Substitutions in a nanobody against a DNA polymerase beta domain protein

The target is the region annotated "DNA polymerase, beta domain protein" from the Terrabacteria group.

Target sequence: MIEELLVEARQQLLDSELERILPLLEEEYAADAVYLFGSAATGDVHQWSDLDLVIIKETDQRFLDRIKDVIELVQPQVGMDIIVYTPQEFGRLSEERPFVREEILAKSKVLCAK

Starting nanobody, numbered sequentially along the chain: QVKLEESGGGLVQAGRSLRLSCAASEHLSSISILGWFRQAPGKERESVAVIVTTLDTTSYADSVKGRFTISRDNAKKTLYLQMNSLKPEDTAVYYCAAFWDRGSSYSSWGQGTQVTVSS

Here is the predicted structure of the unmutated complex.
């Protein structure tokens, strides 16, 4: 109970950040899909919750260069964890790793998909 | 690291008003969340009012809604709590606090100011 209003304030900050960055990811980065997972997706937000994003994007870039490009584009204003998979990488991981299906596909919130 | 100093506490009769101030050593616009908190003797600290600075939105505990108003003056680097229609149950040490998000969350707290409301 001690920080009830801080949780509400954190939720507002996270929602505002999603509203700000989603157009950047859809239109400028041209992501194929964006998934939100973790506490922000399940609604178990606490005062220090971050945004956890999985972005699907066709690209030939190396894994870490993808993340760098997204950070430079969106310039996060809240704590943010970013992973970028190609459609082929995500499809393979989804077939090979039941945890990826259960945590990302089943529990995530789809923010956009083309 | 921001320093926060509360002032304006004291002894006041029920039904009267009091305004608390919190002076900050840095600009308020760089802080993500500003708030007032209180702790009564033998009780856990509770949130009273907060501002989300980028949205300029405010939220209040149910027990103070309609009686307390949080506000700020960016030029004076000061956060305020206007407390109207004070009740004995508002008796507590009041703290201001600031919260940042710079990849790792960070907070700073004042030392507190005593508010005592007599019947």

All structures and outcomes here come from computational predictions assessed at the binding interface, not from measurements.

How does predicted affinity change with p.Ser59His in the nanobody? It falls. Ser59, in CDR2, only grazes the target's Leu5, Glu8 and Gln12, and with histidine the complex cannot be modelled reliably. The ring may be too bulky here, but such light contacts settle little.

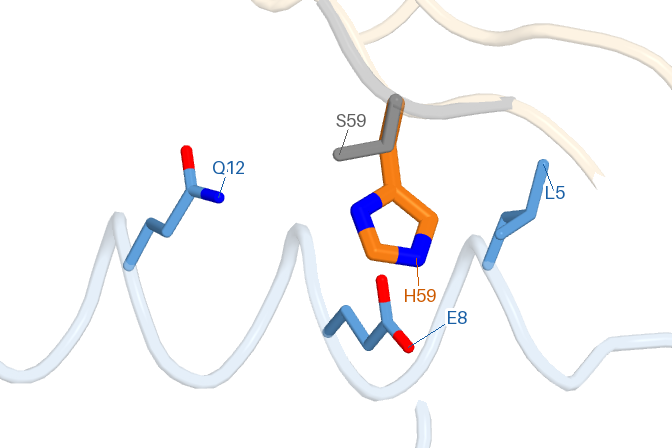
The p.Ser59His variant overlaid on the earlier pose, with the old side chain gray, the new one orange and target Leu5, Glu8 and Gln12 blue. The close-ups each come from a single predicted structure, whose polar contacts are dashed; the description keeps to bonds found in a majority of the models.

Does p.Ile33Glu increase predicted binding, decrease it or leave it unchanged? It decreases it. Ile33, in CDR1, rests against Ala9 and Leu13 on a target helix. The variant has no dependable binding position, probably because a charged group is costly to bury against these nonpolar residues.

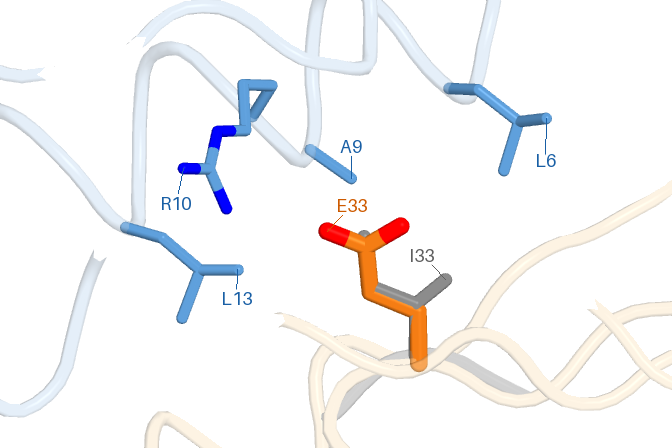
The p.Ile33Glu variant overlaid on the earlier pose, with target Leu6, Ala9, Arg10 and Leu13.

Would p.Thr57Arg be worth keeping? No, predicted binding declines. Thr57, in CDR2, hydrogen-bonds to the target's Gln12. Arginine can donate hydrogen bonds too, but its long, charged side chain may not fit where a small hydroxyl does, and the docking becomes uncertain.

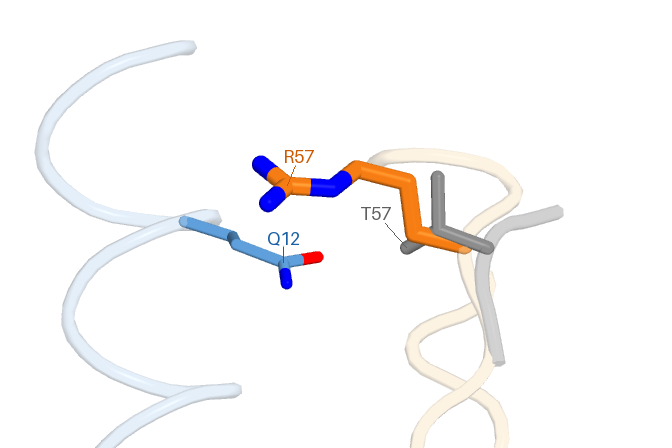
The p.Thr57Arg variant overlaid on the earlier pose, with target Gln12.

What happens to predicted affinity with p.Asp101Gln + p.Ser107Ala, both in CDR3? It drops, and no reliable complex emerges. Asp101 forms a salt bridge with the target's Arg10, lies against Val78 and hydrogen-bonds to the Gly79 backbone, though it sits near the like-charged Asp50. Ser107 merely brushes target Trp48. Losing the salt bridge is a plausible cause, but neither substitution is tested alone.

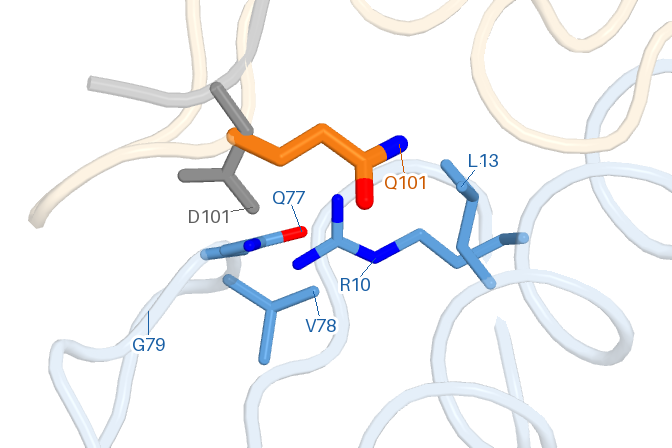
Close-up of p.Asp101Gln with target Arg10, Leu13, Gln77, Val78 and Gly79.

Is modelled binding stronger, weaker or the same with p.Ser59Ala + p.Ser105Tyr? It is weaker. Both serines make only marginal contact, Ser59 with the target helix and Ser105, in CDR3, with target Trp48. Tyrosine could in principle stack on that tryptophan, but the variant cannot be placed with confidence, and the contacts do not show which substitution is responsible.

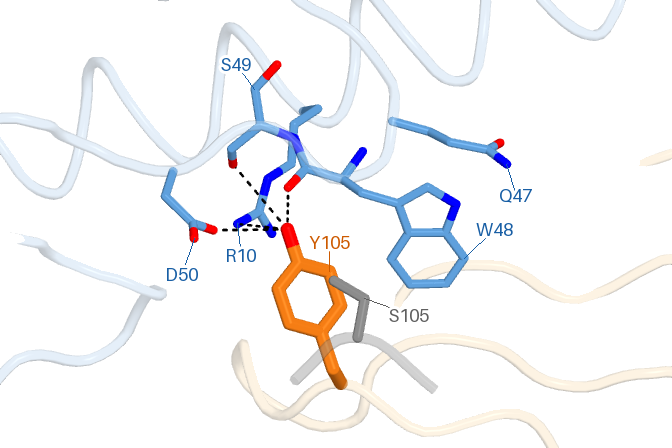
Close-up of p.Ser105Tyr with target Arg10, Gln47, Trp48, Ser49 and Asp50.

Should p.Ser32Ile + p.Asp101Trp + p.Ser105Leu be adopted? No, computed binding worsens and the pose is uncertain. Ser32, in CDR1, skims target Leu13, and Ser105 skims Trp48, so larger nonpolar residues might add contact. Tryptophan at 101, however, cannot form the salt bridge to target Arg10, which may outweigh any such gain.

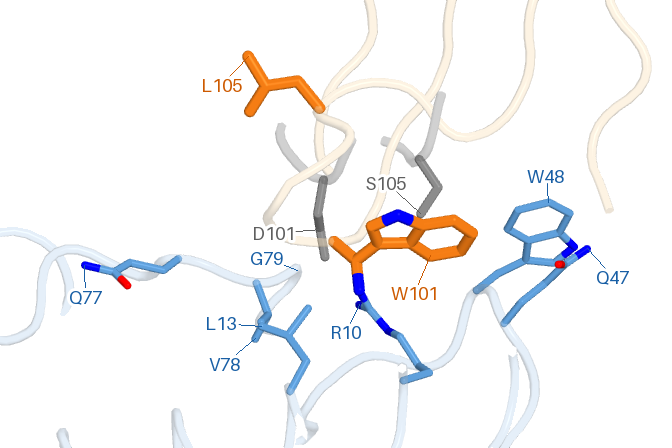
Close-up of p.Asp101Trp + p.Ser105Leu with target Arg10, Leu13, Gln47, Trp48 and Gln77 to Gly79.

How does predicted affinity respond to p.Phe99Leu + p.Trp100Met + p.Asp101Met? It falls. In CDR3, Phe99 sits against the target's Leu6 and Trp48, while Trp100 hardly reaches Trp48. The variant gives up two aromatic side chains and the charge at 101 together, and yields no trustworthy pose, so the loss cannot be apportioned.

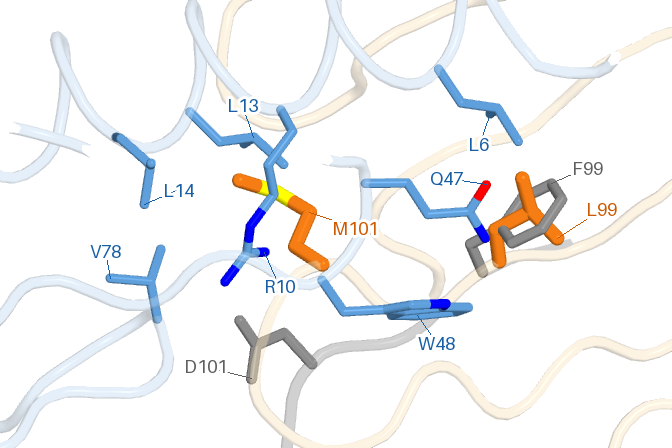
The p.Phe99Leu and p.Asp101Met side chains overlaid on the earlier pose, with target Leu6, Arg10, Leu13, Leu14, Gln47, Trp48 and Val78.

Does p.Thr57Asp raise predicted binding, lower it or make no difference? It lowers it, leaving the docking unresolved. Aspartate is close to threonine in size but replaces the hydroxyl side chain that meets target Gln12 with a carboxylate. Together with the arginine result, this suggests that the site prefers an uncharged residue.

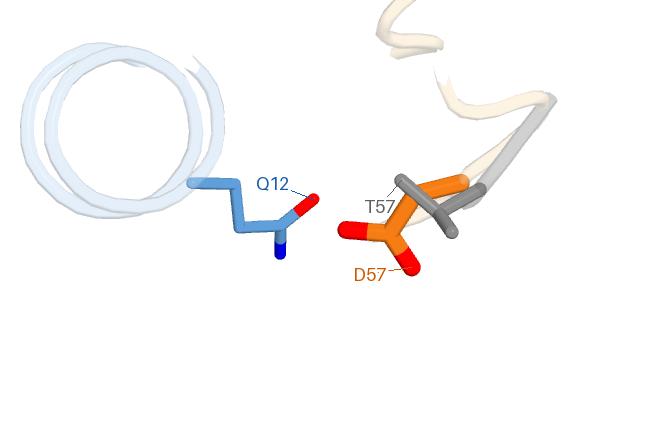
The p.Thr57Asp variant overlaid on the earlier pose, with target Gln12.

Is p.Ser105Lys worth keeping? Yes, predicted binding improves. Where serine only brushed target Trp48, lysine lies against it, hydrogen-bonds to its backbone and forms a salt bridge with target Asp50. A long hydrocarbon stem with a positive tip seems to suit this loop, despite the like charge of target Arg10 nearby. This variant replaces the starting nanobody as the best design so far.

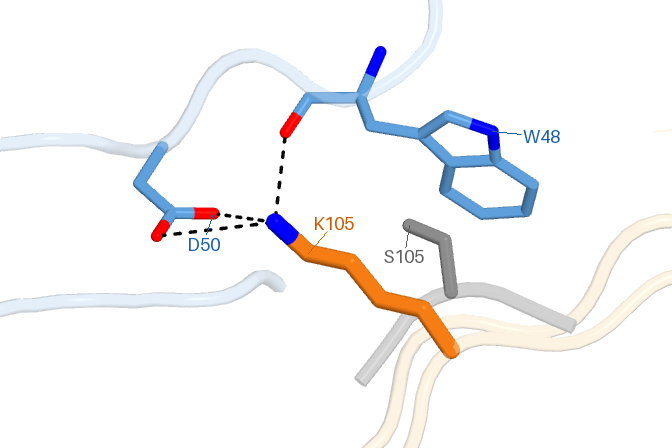
Close-up of p.Ser105Lys with target Trp48 and Asp50.

What does p.Tyr106His do to predicted affinity? It raises it. Both residues at this CDR3 position make only glancing contact with target Trp48, so the local contacts do not explain the gain. Elsewhere, the nanobody's Val52 now meets target Gln12, which may reflect a small shift in seating. His106 joins Lys105 in the best design so far.

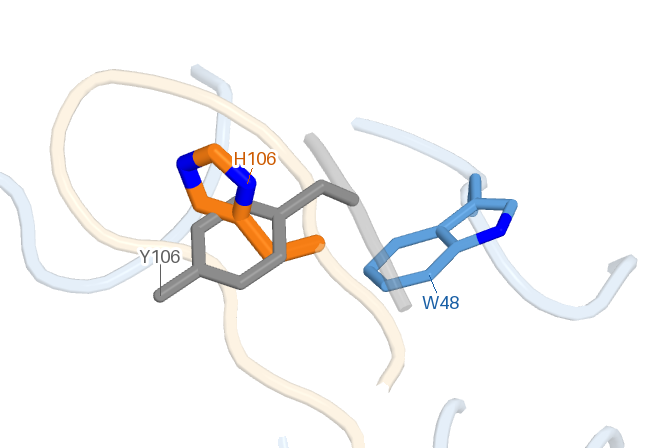
Close-up of p.Tyr106His with target Trp48.

Is modelled binding increased, decreased or unchanged by p.Ser32Asn? It is essentially unchanged. Asparagine reaches further than serine and settles against target Leu13, but the closer contact brings no clear benefit. The best design so far keeps Ser32.

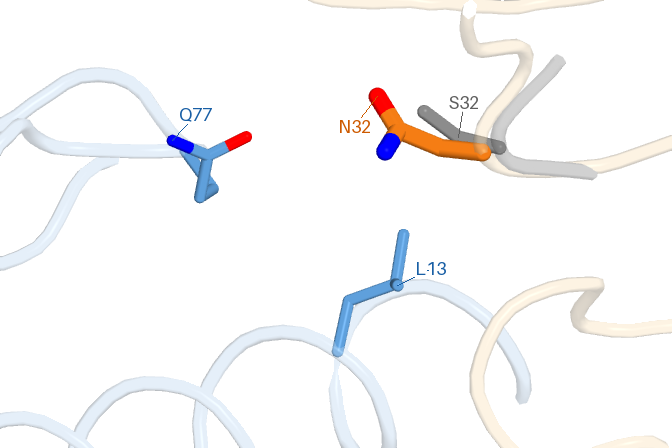
Close-up of p.Ser32Asn with target Leu13 and Gln77.

Would p.Leu55Ile + p.Thr57Ser + p.Ser107Asp be worth adopting? Not especially; predicted binding barely changes. In CDR2, Leu55 leans on the target's Gln12 and Ser16, whereas isoleucine only grazes them. Ser57 preserves the hydroxyl and the hydrogen bond to Gln12, and neither residue at 107 holds a steady contact. The set is not carried forward.

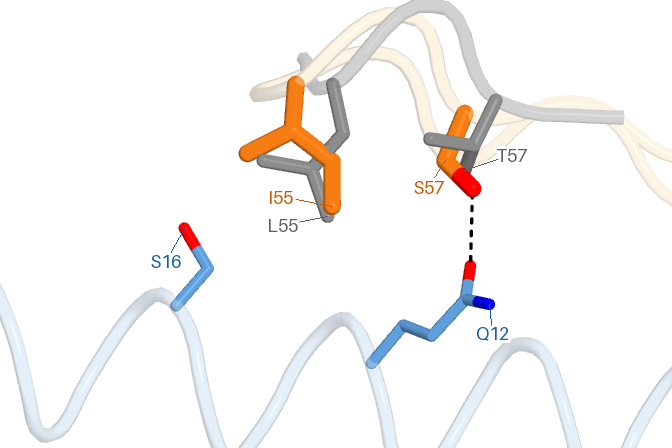
Close-up of p.Leu55Ile + p.Thr57Ser with target Gln12 and Ser16.

How does computed affinity change with p.Phe99Trp + p.Ser107Asp? It falls. Trp99 meets the same target residues as phenylalanine, Leu6 and Trp48, and Asp107 gains contact with Trp48. More contact need not mean a better fit: the larger ring at 99 may sit awkwardly, although this pair does not isolate it.

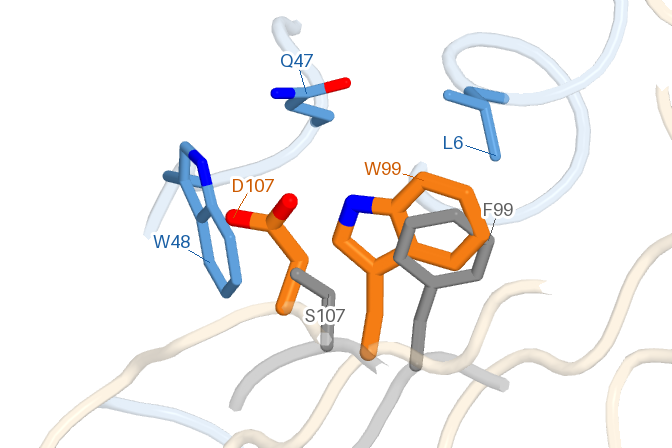
Close-up of p.Phe99Trp + p.Ser107Asp with target Leu6, Gln47 and Trp48.

Does p.Leu55Gly + p.Trp100Phe + p.Asp101Phe strengthen predicted binding, weaken it or leave it alone? It weakens it sharply, and no credible pose remains. Glycine removes the side chain that meets target Gln12 and Ser16, position 100 gets a smaller ring near target Trp48, and Phe101 cannot pair with target Arg10. Every variant that replaces Asp101 has fared worse, though always with other substitutions present.

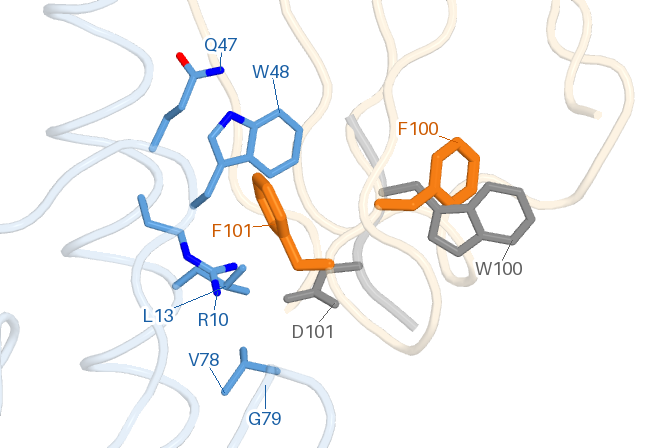
Close-up of p.Trp100Phe + p.Asp101Phe with target Arg10, Leu13, Gln47, Trp48, Val78 and Gly79.

Should p.Ser32Asn + p.Thr57Ser + p.Trp100Arg be kept? Yes, modelled binding improves. Asn32 again rests on target Leu13, Ser57 retains the hydrogen bond to Gln12, and Arg100, like tryptophan, scarcely contacts Trp48. The first two appeared earlier in neutral variants, which hints at Arg100, but it is never tested alone and its contacts offer no explanation. All three enter the best design so far.

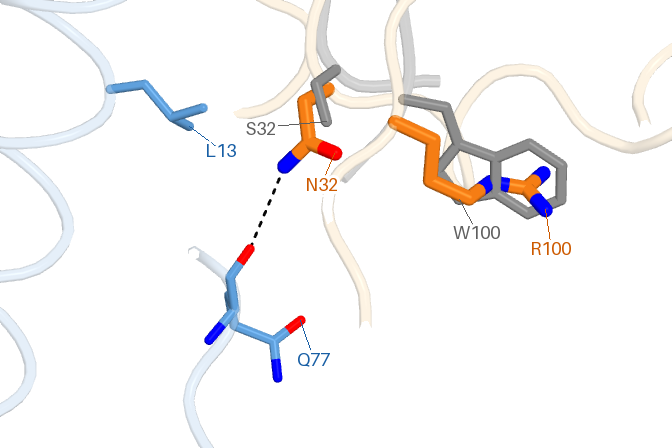
Close-up of p.Ser32Asn + p.Trp100Arg with target Leu13 and Gln77.

What happens to predicted affinity with p.Phe99Trp alone? It falls steeply. Phenylalanine fits against the target's Leu6 and Trp48, but with tryptophan the complex can no longer be modelled with confidence. Here the substitution is isolated, and the likely reading is that the space suits a single ring better than a fused pair.

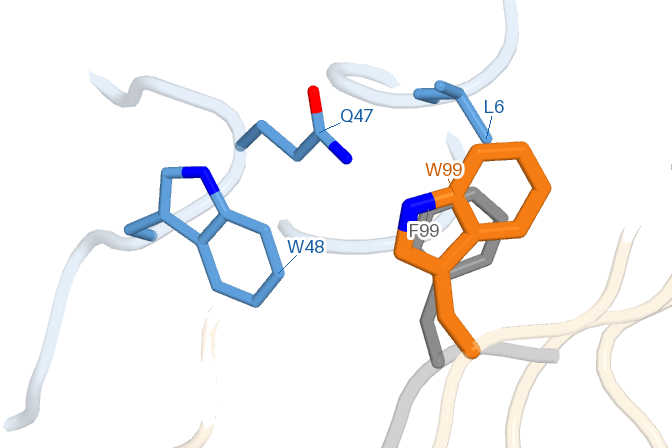
Close-up of p.Phe99Trp with target Leu6, Gln47 and Trp48.

Is computed binding higher, lower or the same with p.Thr54Pro + p.Leu55Ile? It is higher. In CDR2, Thr54 only skims target Leu13, while proline sits firmly against it; Ile55 again loosens contact with target Gln12 and Ser16. The nanobody's Val52 also gains contact with Leu13, and its Asp101 with target Trp48. Proline may stiffen the loop as well as supply nonpolar surface, but the credit belongs to the pair, and both enter the best design so far.

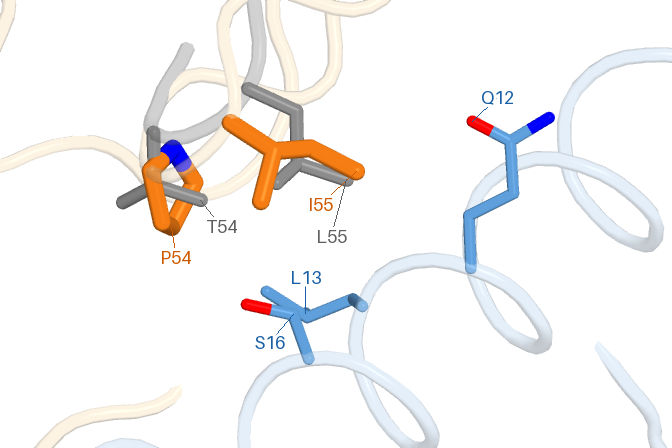
Close-up of p.Thr54Pro + p.Leu55Ile with target Gln12, Leu13 and Ser16.

Would p.Ser29Asp + p.Phe99Trp + p.Ser107Asp be worth keeping? No, predicted binding declines. Position 29, in CDR1, has no steady contact either way, position 107 stays at the fringe of target Trp48, and Trp99 still meets target Leu6 and Trp48. The nanobody's Lys105 regains a hydrogen bond to the Trp48 backbone that had lapsed, but its Asp101 loses contact with Trp48. The decline fits the other Trp99 variants, although the aspartates may contribute.

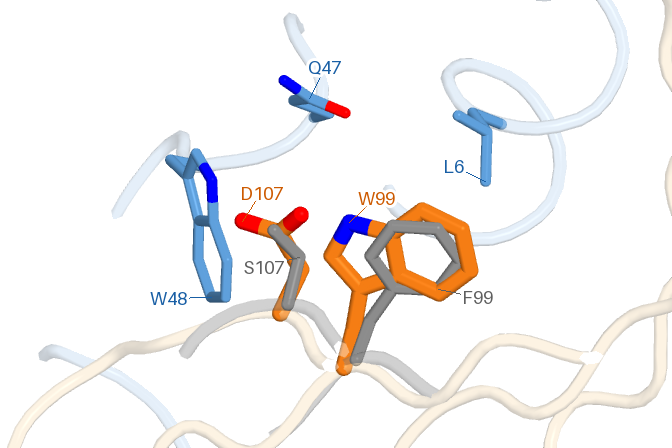
Close-up of p.Phe99Trp + p.Ser107Asp with target Leu6, Gln47 and Trp48.

The best design overall carries p.Ser32Asn + p.Thr54Pro + p.Leu55Ile + p.Thr57Ser + p.Trp100Arg + p.Ser105Lys + p.Tyr106His. Its interface is modelled with confidence, and it is predicted to bind far better than the starting nanobody.

Final sequence: QVKLEESGGGLVQAGRSLRLSCAASEHLSSINILGWFRQAPGKERESVAVIVTPIDSTSYADSVKGRFTISRDNAKKTLYLQMNSLKPEDTAVYYCAAFRDRGSKHSSWGQGTQVTVSS

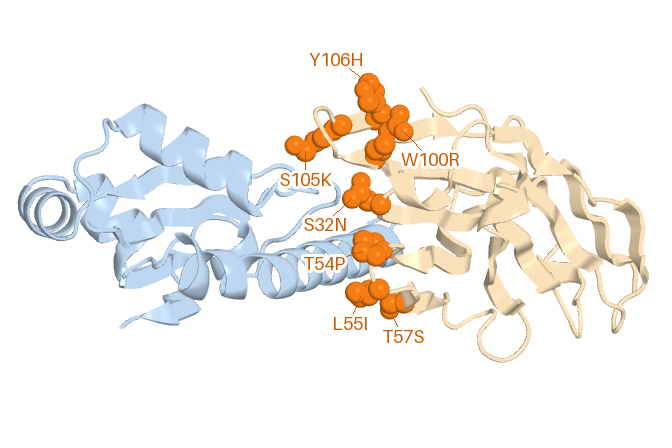
The whole final complex, with the target pale blue, the nanobody pale orange and the side chains that differ from the start as orange spheres.

Along the target's helix, the predictions favor mostly nonpolar cover for Leu5, Leu6, Ala9 and Leu13. The nanobody supplies it through framework Phe37 against Leu6, framework Ser47 and CDR2 Val50 against Leu5, Ile33 and Val52 against Ala9, and Val52, Pro54 and Asn32 against Leu13. Target Gln12 appears to want a small, neutral hydroxyl side chain at nanobody position 57, either serine or threonine.

Around the target's loops, the predictions favor matched shape and charge in CDR3. Phe99 spans target Leu6 and Trp48, Asp101 pairs with target Arg10 and the Gly79 backbone, and Lys105 lies along target Trp48 to reach Asp50. The nanobody's Arg102 and Asn32 add hydrogen bonds to target Gln77, the latter through its backbone. Histidine is also favored at 106, for reasons the contacts leave open.

On the nanobody, the predictions argue against glutamate at 33, either charge at 57, histidine at 59, tryptophan at 99 and, from combined substitutions only, giving up the aspartate at 101.